# Nanobody edits against a bacterial variant SH3 domain-containing protein

The target was a variant SH3 domain-containing protein from bacteria, possibly a single domain of it.

Target sequence: MYYKVAEAHESNYPNPITIKKGTKVKVGDKYNGPENWEKWRYCYTLDNRTEGWVPEQLLVIENEYGIILEDYTAKELNVEKNEIVKGIKELNGWLWCVKLIDNDEGWLPKEKLRS

Starting nanobody, numbered sequentially along the chain: QLQLVESGGGLVQAGGSLRLSCTASGFSPLMGWFRQGPGKEREFVASILAYTRRTYYADSVKGRFTISRDNAKNTLYLQMNSLKSEDTAVYYCAAEVFPRGLSVDYYDYWGKGTRVTVSS

The two are predicted to dock like this:
């Protein structure tokens, strides 16, 4: 489905967590903020090189460790207002999108998009 | 709700040093410092991630300021060396529970600030 960007989105995170299916990660704290992000877990790789939020639905969690059930990246997409994106997959209020102009991909908060 | 309390501000001569501290009431993945000088908008200074300890600095402070954190104490530090009059500002501790970037708009929790005055 195609969306129009209603509010610009920028992330300059240089190294979002990116993990392959079956990878073991360390699972940290749940989100405890003003938004309802209970379905997210903060994880970091065992080599301590990357960290980030992972949808809890993608994890099999045992104590302080989790196994990722599919390839996942926390990469976000940079977009300007009025750009057009194609939405591919939605998790927990975020949409994996493709920019029409250059085919760049990443997550966008669905609240910043209009259909 | 995460609470942040800054300390360590004061008056210092140009070329001097100060160390700021911020105690948090709980864990946050990304903690950072912002500042607001007279007649200016709040601007990013530095930030640090909880586990990788990766740091980010504004160009204006690179090489002079060092950010660090002690996760056991939920405390964030800013060591400020070679201070300039341009560094005069209220310094704010900030926390971004869901790290999206370095913009002011992404930080969810803020302290009340601590004033730093650099005299010439």

Every structure and effect described here came from a computational prediction of the interface, not from measurement.

## Round 1: p.Pro29Met

Binder Pro29, which rested against target Tyr42 and Trp53, became methionine. The calculation disfavored the edit, and the starting design remained the reference. The variant could not be placed reliably on the target. A compact, rigid ring probably suited these aromatic residues better than a long, flexible chain.

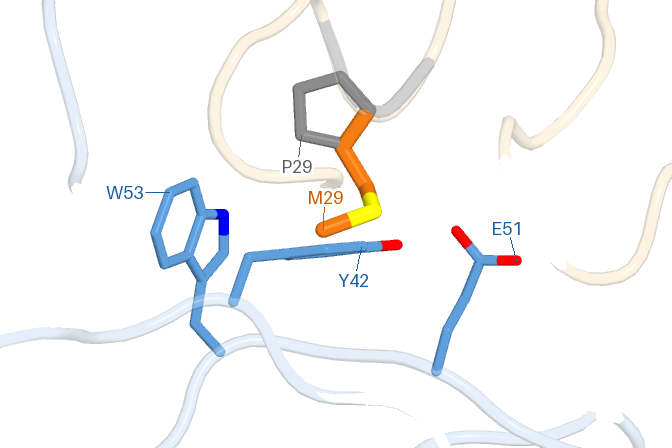
The p.Pro29Met variant laid onto the earlier pose, with the old side chain gray, the new one orange, and target Tyr42, Glu51 and Trp53 blue. Here and below, any dashes link polar atoms that lie close in one sampled model; some don't hold up in repeat predictions, and the text doesn't count them.

## Round 2: p.Phe27Arg

Arginine replaced binder Phe27, whose ring lay against target Asp29. Computed binding went down, and no dependable binding mode emerged. Although arginine can pair with aspartate, that possibility apparently did not make up for losing the aromatic ring.

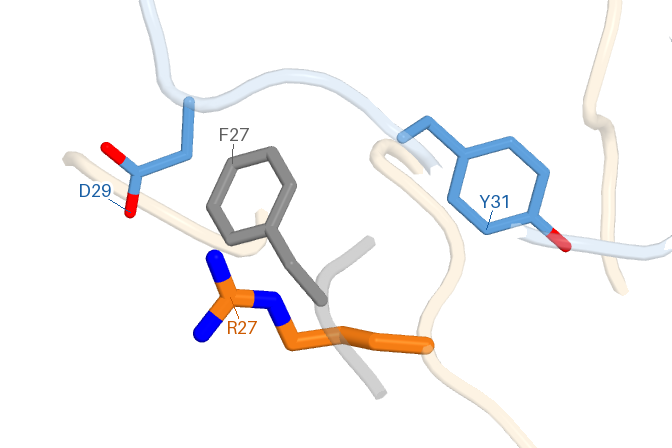
The p.Phe27Arg edit beside target Asp29 and Tyr31.

## Round 3: p.Asp108Thr

Binder Asp108, in contact with target Pro34, was changed to threonine. The edit was predicted to be beneficial and entered the reference. Thr108 made no persistent target contact, but binder Arg54 and Tyr56 gained hydrogen bonds to target Asn15. The benefit may have been indirect, perhaps from removing a negative charge near the target loop carrying Glu35.

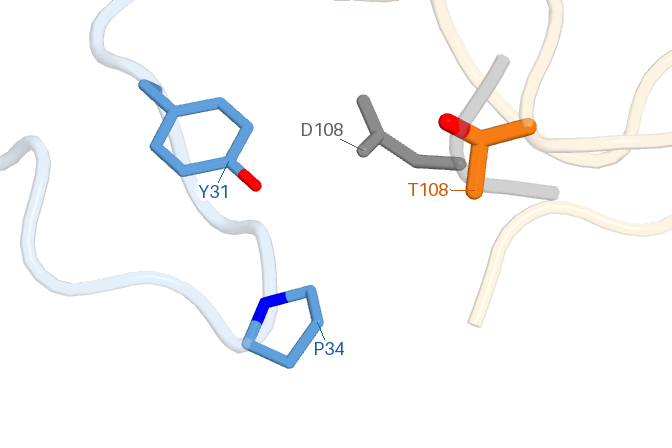
The p.Asp108Thr edit with target Tyr31 and Pro34.

## Round 4: p.Tyr56Val

Valine took the place of binder Tyr56, which leaned on target Pro14 and hydrogen-bonded to Asn15. The result was a predicted loss against the new reference. The variant's placement was uncertain. Valine is short and has no hydroxyl, so it could probably replace neither interaction.

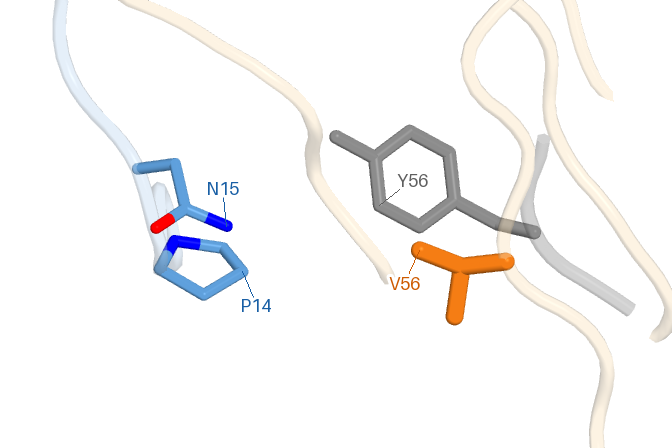
Target Pro14 and Asn15 around p.Tyr56Val.

## Round 5: p.Leu102Arg

Binder Leu102, which only grazed target Asn12 and Pro14, became arginine. This was predicted to be deleterious, and leucine stayed. No convincing complex was obtained. The faint original contacts did not explain the loss, though a longer, charged side chain may have been hard to accommodate.

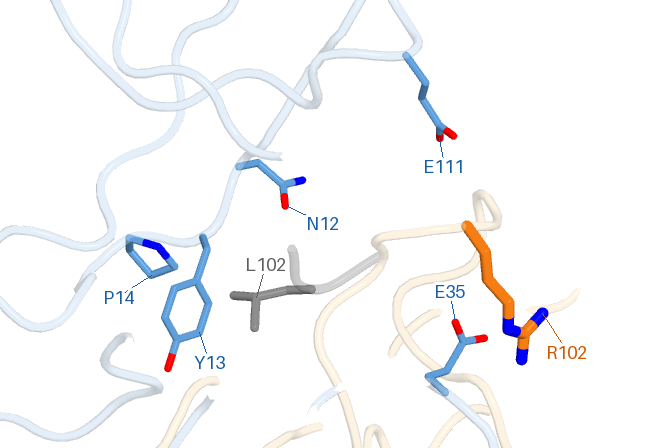
The p.Leu102Arg variant overlaid on the earlier pose, with target Asn12, Tyr13, Pro14, Glu35 and Glu111.

## Round 6: p.Ala50Tyr

Tyrosine was substituted for binder Ala50, whose backbone hydrogen-bonded to target Glu51. Computed binding rose sharply, and the variant became the reference. Tyr50 kept the same backbone bond and added no target contact, so direct interactions did not account for the gain. The large ring may have steadied the binder's own interface loops.

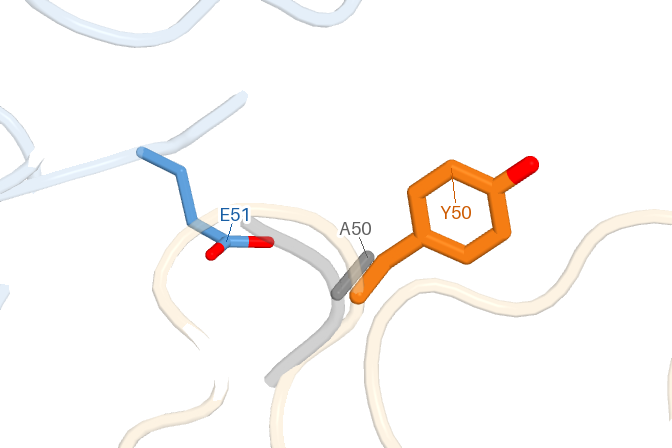
The p.Ala50Tyr edit next to target Glu51.

## Round 7: p.Phe98Arg

Binder Phe98, then nestled among target Tyr31, Trp37 and Trp53, was exchanged for arginine. The calculation favored the edit, which joined Thr108 and Tyr50 in the reference.

Arg98 lay against target Trp37 and Trp94 and formed a salt bridge with Glu76. Binder Val97 and Tyr109 picked up contacts with target Glu35, and binder Tyr106 gained a hydrogen bond to target Glu10, while binder Arg100 lost touch with Glu76. Arginine probably suited this site because its flat, cationic end can both rest on tryptophan rings and pair with an acid.

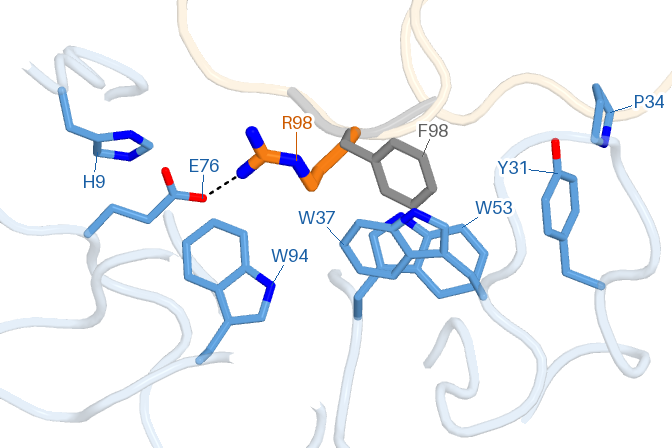
The p.Phe98Arg edit among target residues including Tyr31, Trp37, Trp53, Glu76 and Trp94.

## Round 8: p.Val97Ile

Isoleucine replaced binder Val97, which touched target Tyr31, Glu35 and Trp53 and hydrogen-bonded to Trp53 through its backbone. A large predicted loss followed. Ile97 retained the backbone bond and the Tyr31 contact, but the binder shifted, taking its Phe27 away from target Tyr31 and Trp53. The site seemed too snug for even one more carbon.

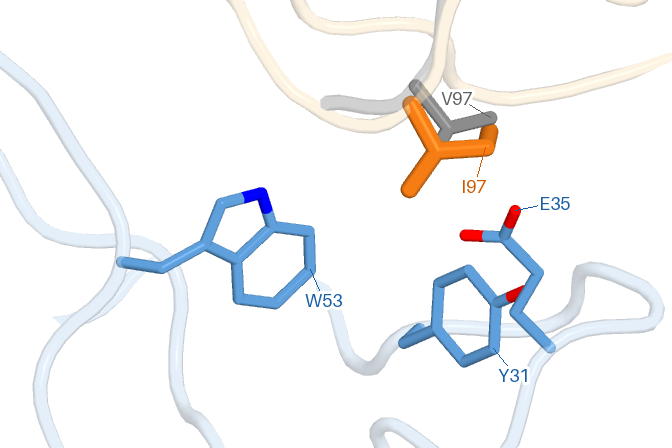
Target Tyr31, Glu35 and Trp53 around p.Val97Ile.

## Round 9: p.Thr52Arg

Binder Thr52 became arginine. The threonine had fitted against target Asn48, Arg49, Thr50 and Glu51, bonding to Glu51 through both backbone and side chain. The edit was strongly disfavored, and the variant had no trustworthy orientation. Arginine likely crowded this turn, brought like charge near target Arg49 and removed a well-placed hydroxyl.

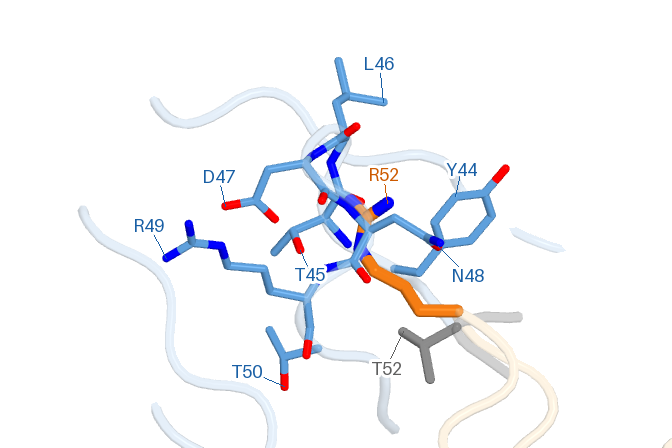
The p.Thr52Arg variant laid onto the earlier pose, with target Tyr44 through Thr50.

## Round 10: p.Pro29Leu

Leucine was tried in place of binder Pro29, still seated on target Tyr42 and Trp53. Computed binding fell steeply, and the arrangement of the complex was left in doubt. Together with the methionine result, this suggested that hydrophobicity was not enough, and that proline's shape or backbone restraint mattered.

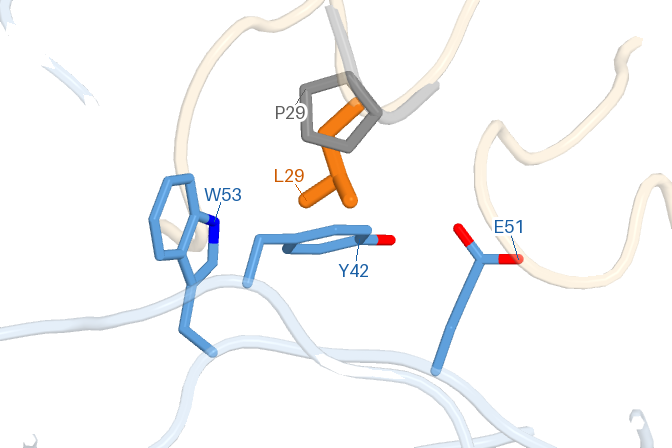
The p.Pro29Leu variant overlaid on the earlier pose, with target Tyr42, Glu51 and Trp53.

## Round 11: p.Leu49His

Binder Leu49, which contacted target Tyr13 and Glu51, was changed to histidine. The edit was predicted to be highly deleterious. No reliable geometry was found for the variant. Histidine could in principle bond to the glutamate, but nonpolar packing against the tyrosine was probably worth more.

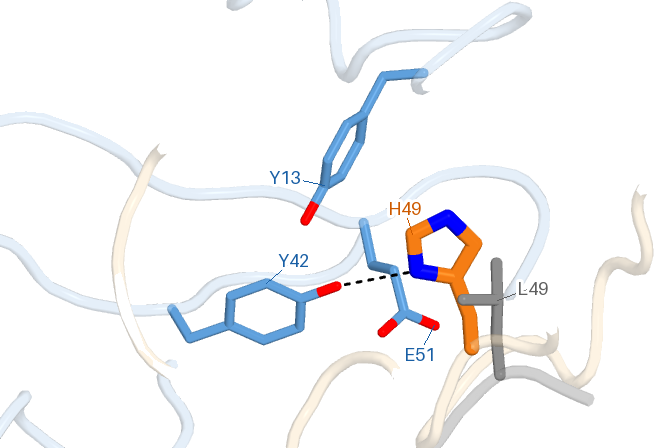
The p.Leu49His edit with target Tyr13, Tyr42 and Glu51.

## Round 12: p.Arg100Leu

Leucine replaced binder Arg100, which lay against target Ser11 and used its backbone to hydrogen-bond with Ser11, Asn12 and Tyr13. The predicted loss was large. The binder settled differently, with Leu100 on target Trp94 and Pro109, and binder Leu49 parted from target Tyr13. Although the old bonds came from the backbone, the side chain may have helped keep the loop where they could form.

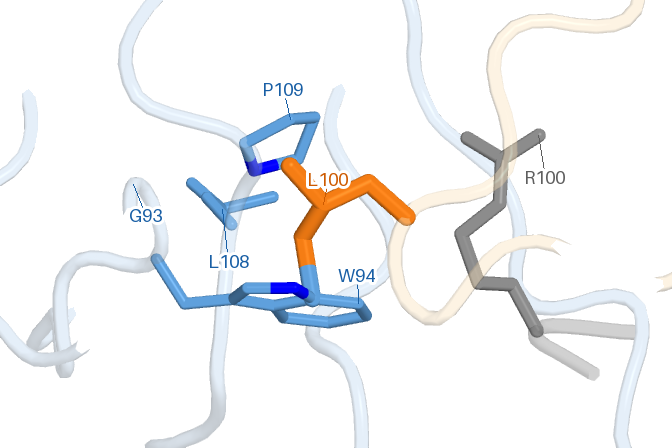
The p.Arg100Leu edit, with the old binder laid onto the new pose, by target Gly93, Trp94, Leu108 and Pro109.

## Round 13: p.Arg98Pro

Binder Arg98, which touched target Trp37 and Trp94 and paired with Glu76, became proline. The calculation weighed heavily against this. Pro98 kept only the Trp37 contact, and new contacts elsewhere, such as binder Pro99 on target Trp53, did not compensate. Proline lacks arginine's reach and charge, which probably explained much of the loss.

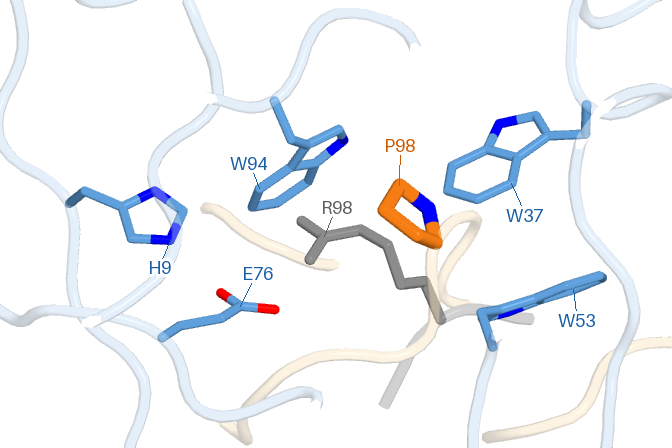
Target His9, Trp37, Trp53, Glu76 and Trp94 around p.Arg98Pro.

## Round 14: p.Tyr50Ala

Binder Tyr50, linked to the target only by its backbone bond to Glu51, was returned to alanine. Computed binding dropped markedly, so tyrosine was retained. The backbone bond survived, but binder Phe27 lost its packing against target Tyr31, Tyr42 and Trp53. This supported the idea that Tyr50 helped position other binder residues.

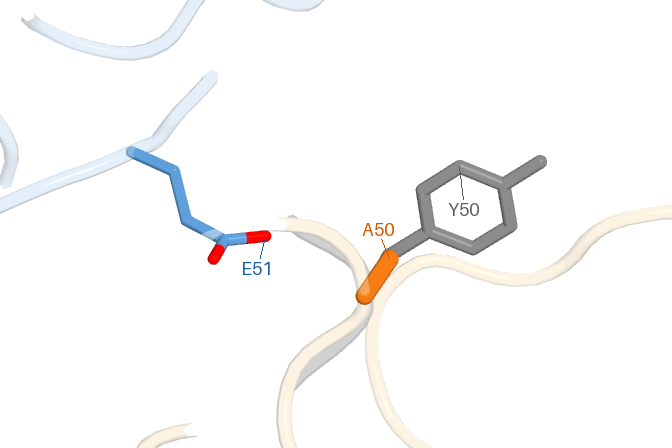
The p.Tyr50Ala edit next to target Glu51.

## Round 15: p.Tyr50Lys

Lysine was placed at the same position, where binder Tyr50 made its backbone bond to target Glu51. The outcome was a large predicted loss. Lys50 traded that bond for a salt bridge with target Asp29, while binder Pro29 left target Trp53 and binder Val97 left target Glu35. A new charge pair apparently could not replace the support that the ring gave to surrounding packing.

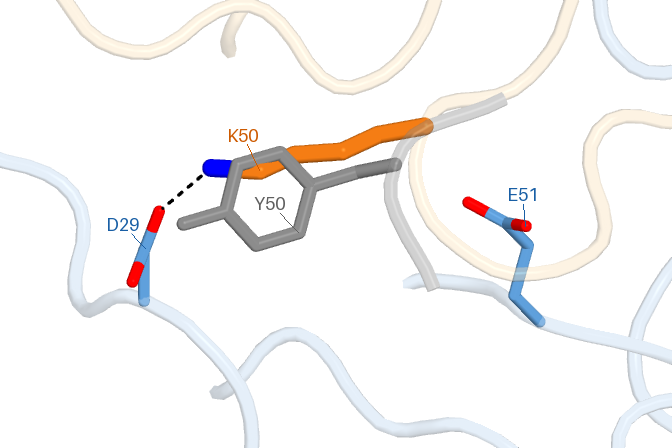
The p.Tyr50Lys edit with target Asp29 and Glu51.

## Round 16: p.Tyr106Gln

Binder Tyr106, a hydrogen-bond partner of target Glu10, was exchanged for glutamine. The calculation strongly disfavored the edit. Gln106 found no lasting partner, and the binder moved, bringing its Pro99 onto target Trp37, Trp40 and Trp53 and its Phe27 off Tyr31 and Trp53. Glutamine can donate hydrogen bonds, but it may have lacked the length and rigidity needed here.

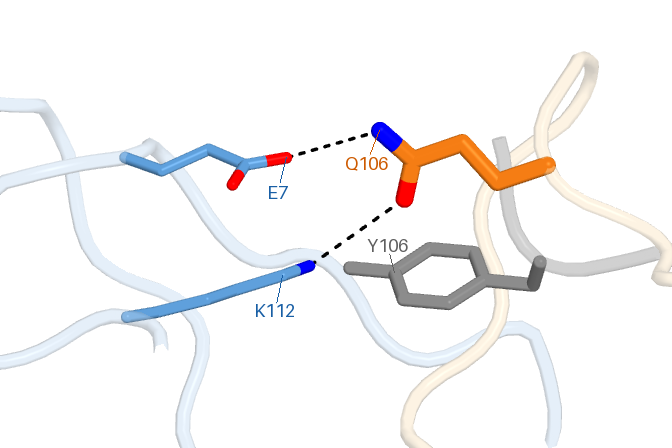
The p.Tyr106Gln edit, with the old binder laid onto the new pose, by target Glu7 and Lys112.

## Round 17: p.Arg100Asn

Asparagine replaced binder Arg100, whose backbone bonded along target Ser11 to Tyr13. Computed binding went far down, and the reference was kept. The binding mode changed, leaving Asn100 only brushing target Trp37 and Trp94. Since neither leucine nor a small polar residue preserved the arrangement, arginine's length or charge probably mattered.

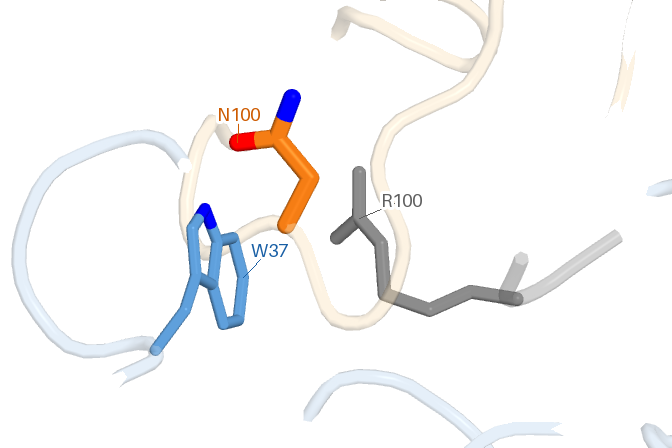
The p.Arg100Asn edit, with the old binder laid onto the new pose, by target Trp37.

## The design with p.Ala50Tyr, p.Phe98Arg and p.Asp108Thr

The best design carried these three edits. Its computed binding was far above that of the starting nanobody, and its interface was predicted with confidence.

Final sequence: QLQLVESGGGLVQAGGSLRLSCTASGFSPLMGWFRQGPGKEREFVASILYYTRRTYYADSVKGRFTISRDNAKNTLYLQMNSLKSEDTAVYYCAAEVRPRGLSVDYYTYWGKGTRVTVSS

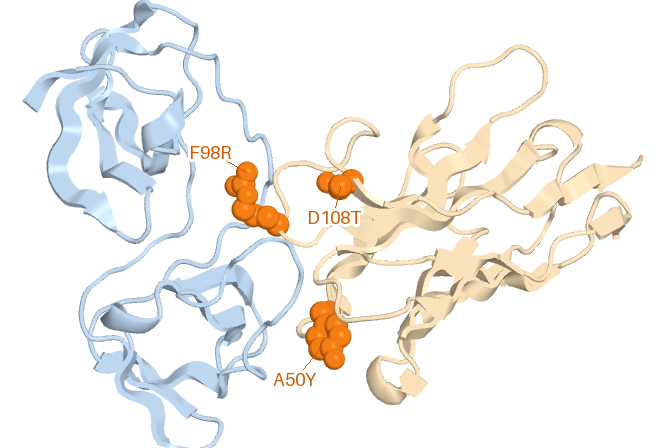
The whole final complex, with the target pale blue, the binder pale orange and the side chains that differ from the start as orange spheres.

## What the predictions favored

Against the target's aromatic patch of Tyr31, Tyr42 and Trp53, the predictions favored closely fitting nonpolar binder residues: an aromatic ring at 27, proline at 29 and valine at 97. Around target Glu51, they favored aliphatic Leu49 and small, hydroxyl-bearing Thr52, with backbone hydrogen bonds from binder positions 50 to 52. Tyrosine was strongly preferred at 50, probably as structural support. Binder Tyr51 also covered target Tyr42 and Tyr44, but was never varied.

Arginine was preferred at binder position 98, where target Trp37, Trp94 and Glu76 offered both rings and an acid, and at 100, along target Ser11 to Tyr13. Tyrosines at binder positions 56 and 106 supplied hydrogen bonds to target Asn15 and Glu10 respectively, and neutral threonine was favored over aspartate at 108.

The calculations argued against enlarging binder residues 29, 52 or 97, shortening 56, 98, 100 or 106, and giving up the ring at 50. They also argued against adding positive charge merely because the target offered acidic residues: arginine at 27, 52 or 102 and lysine at 50 all lowered computed binding.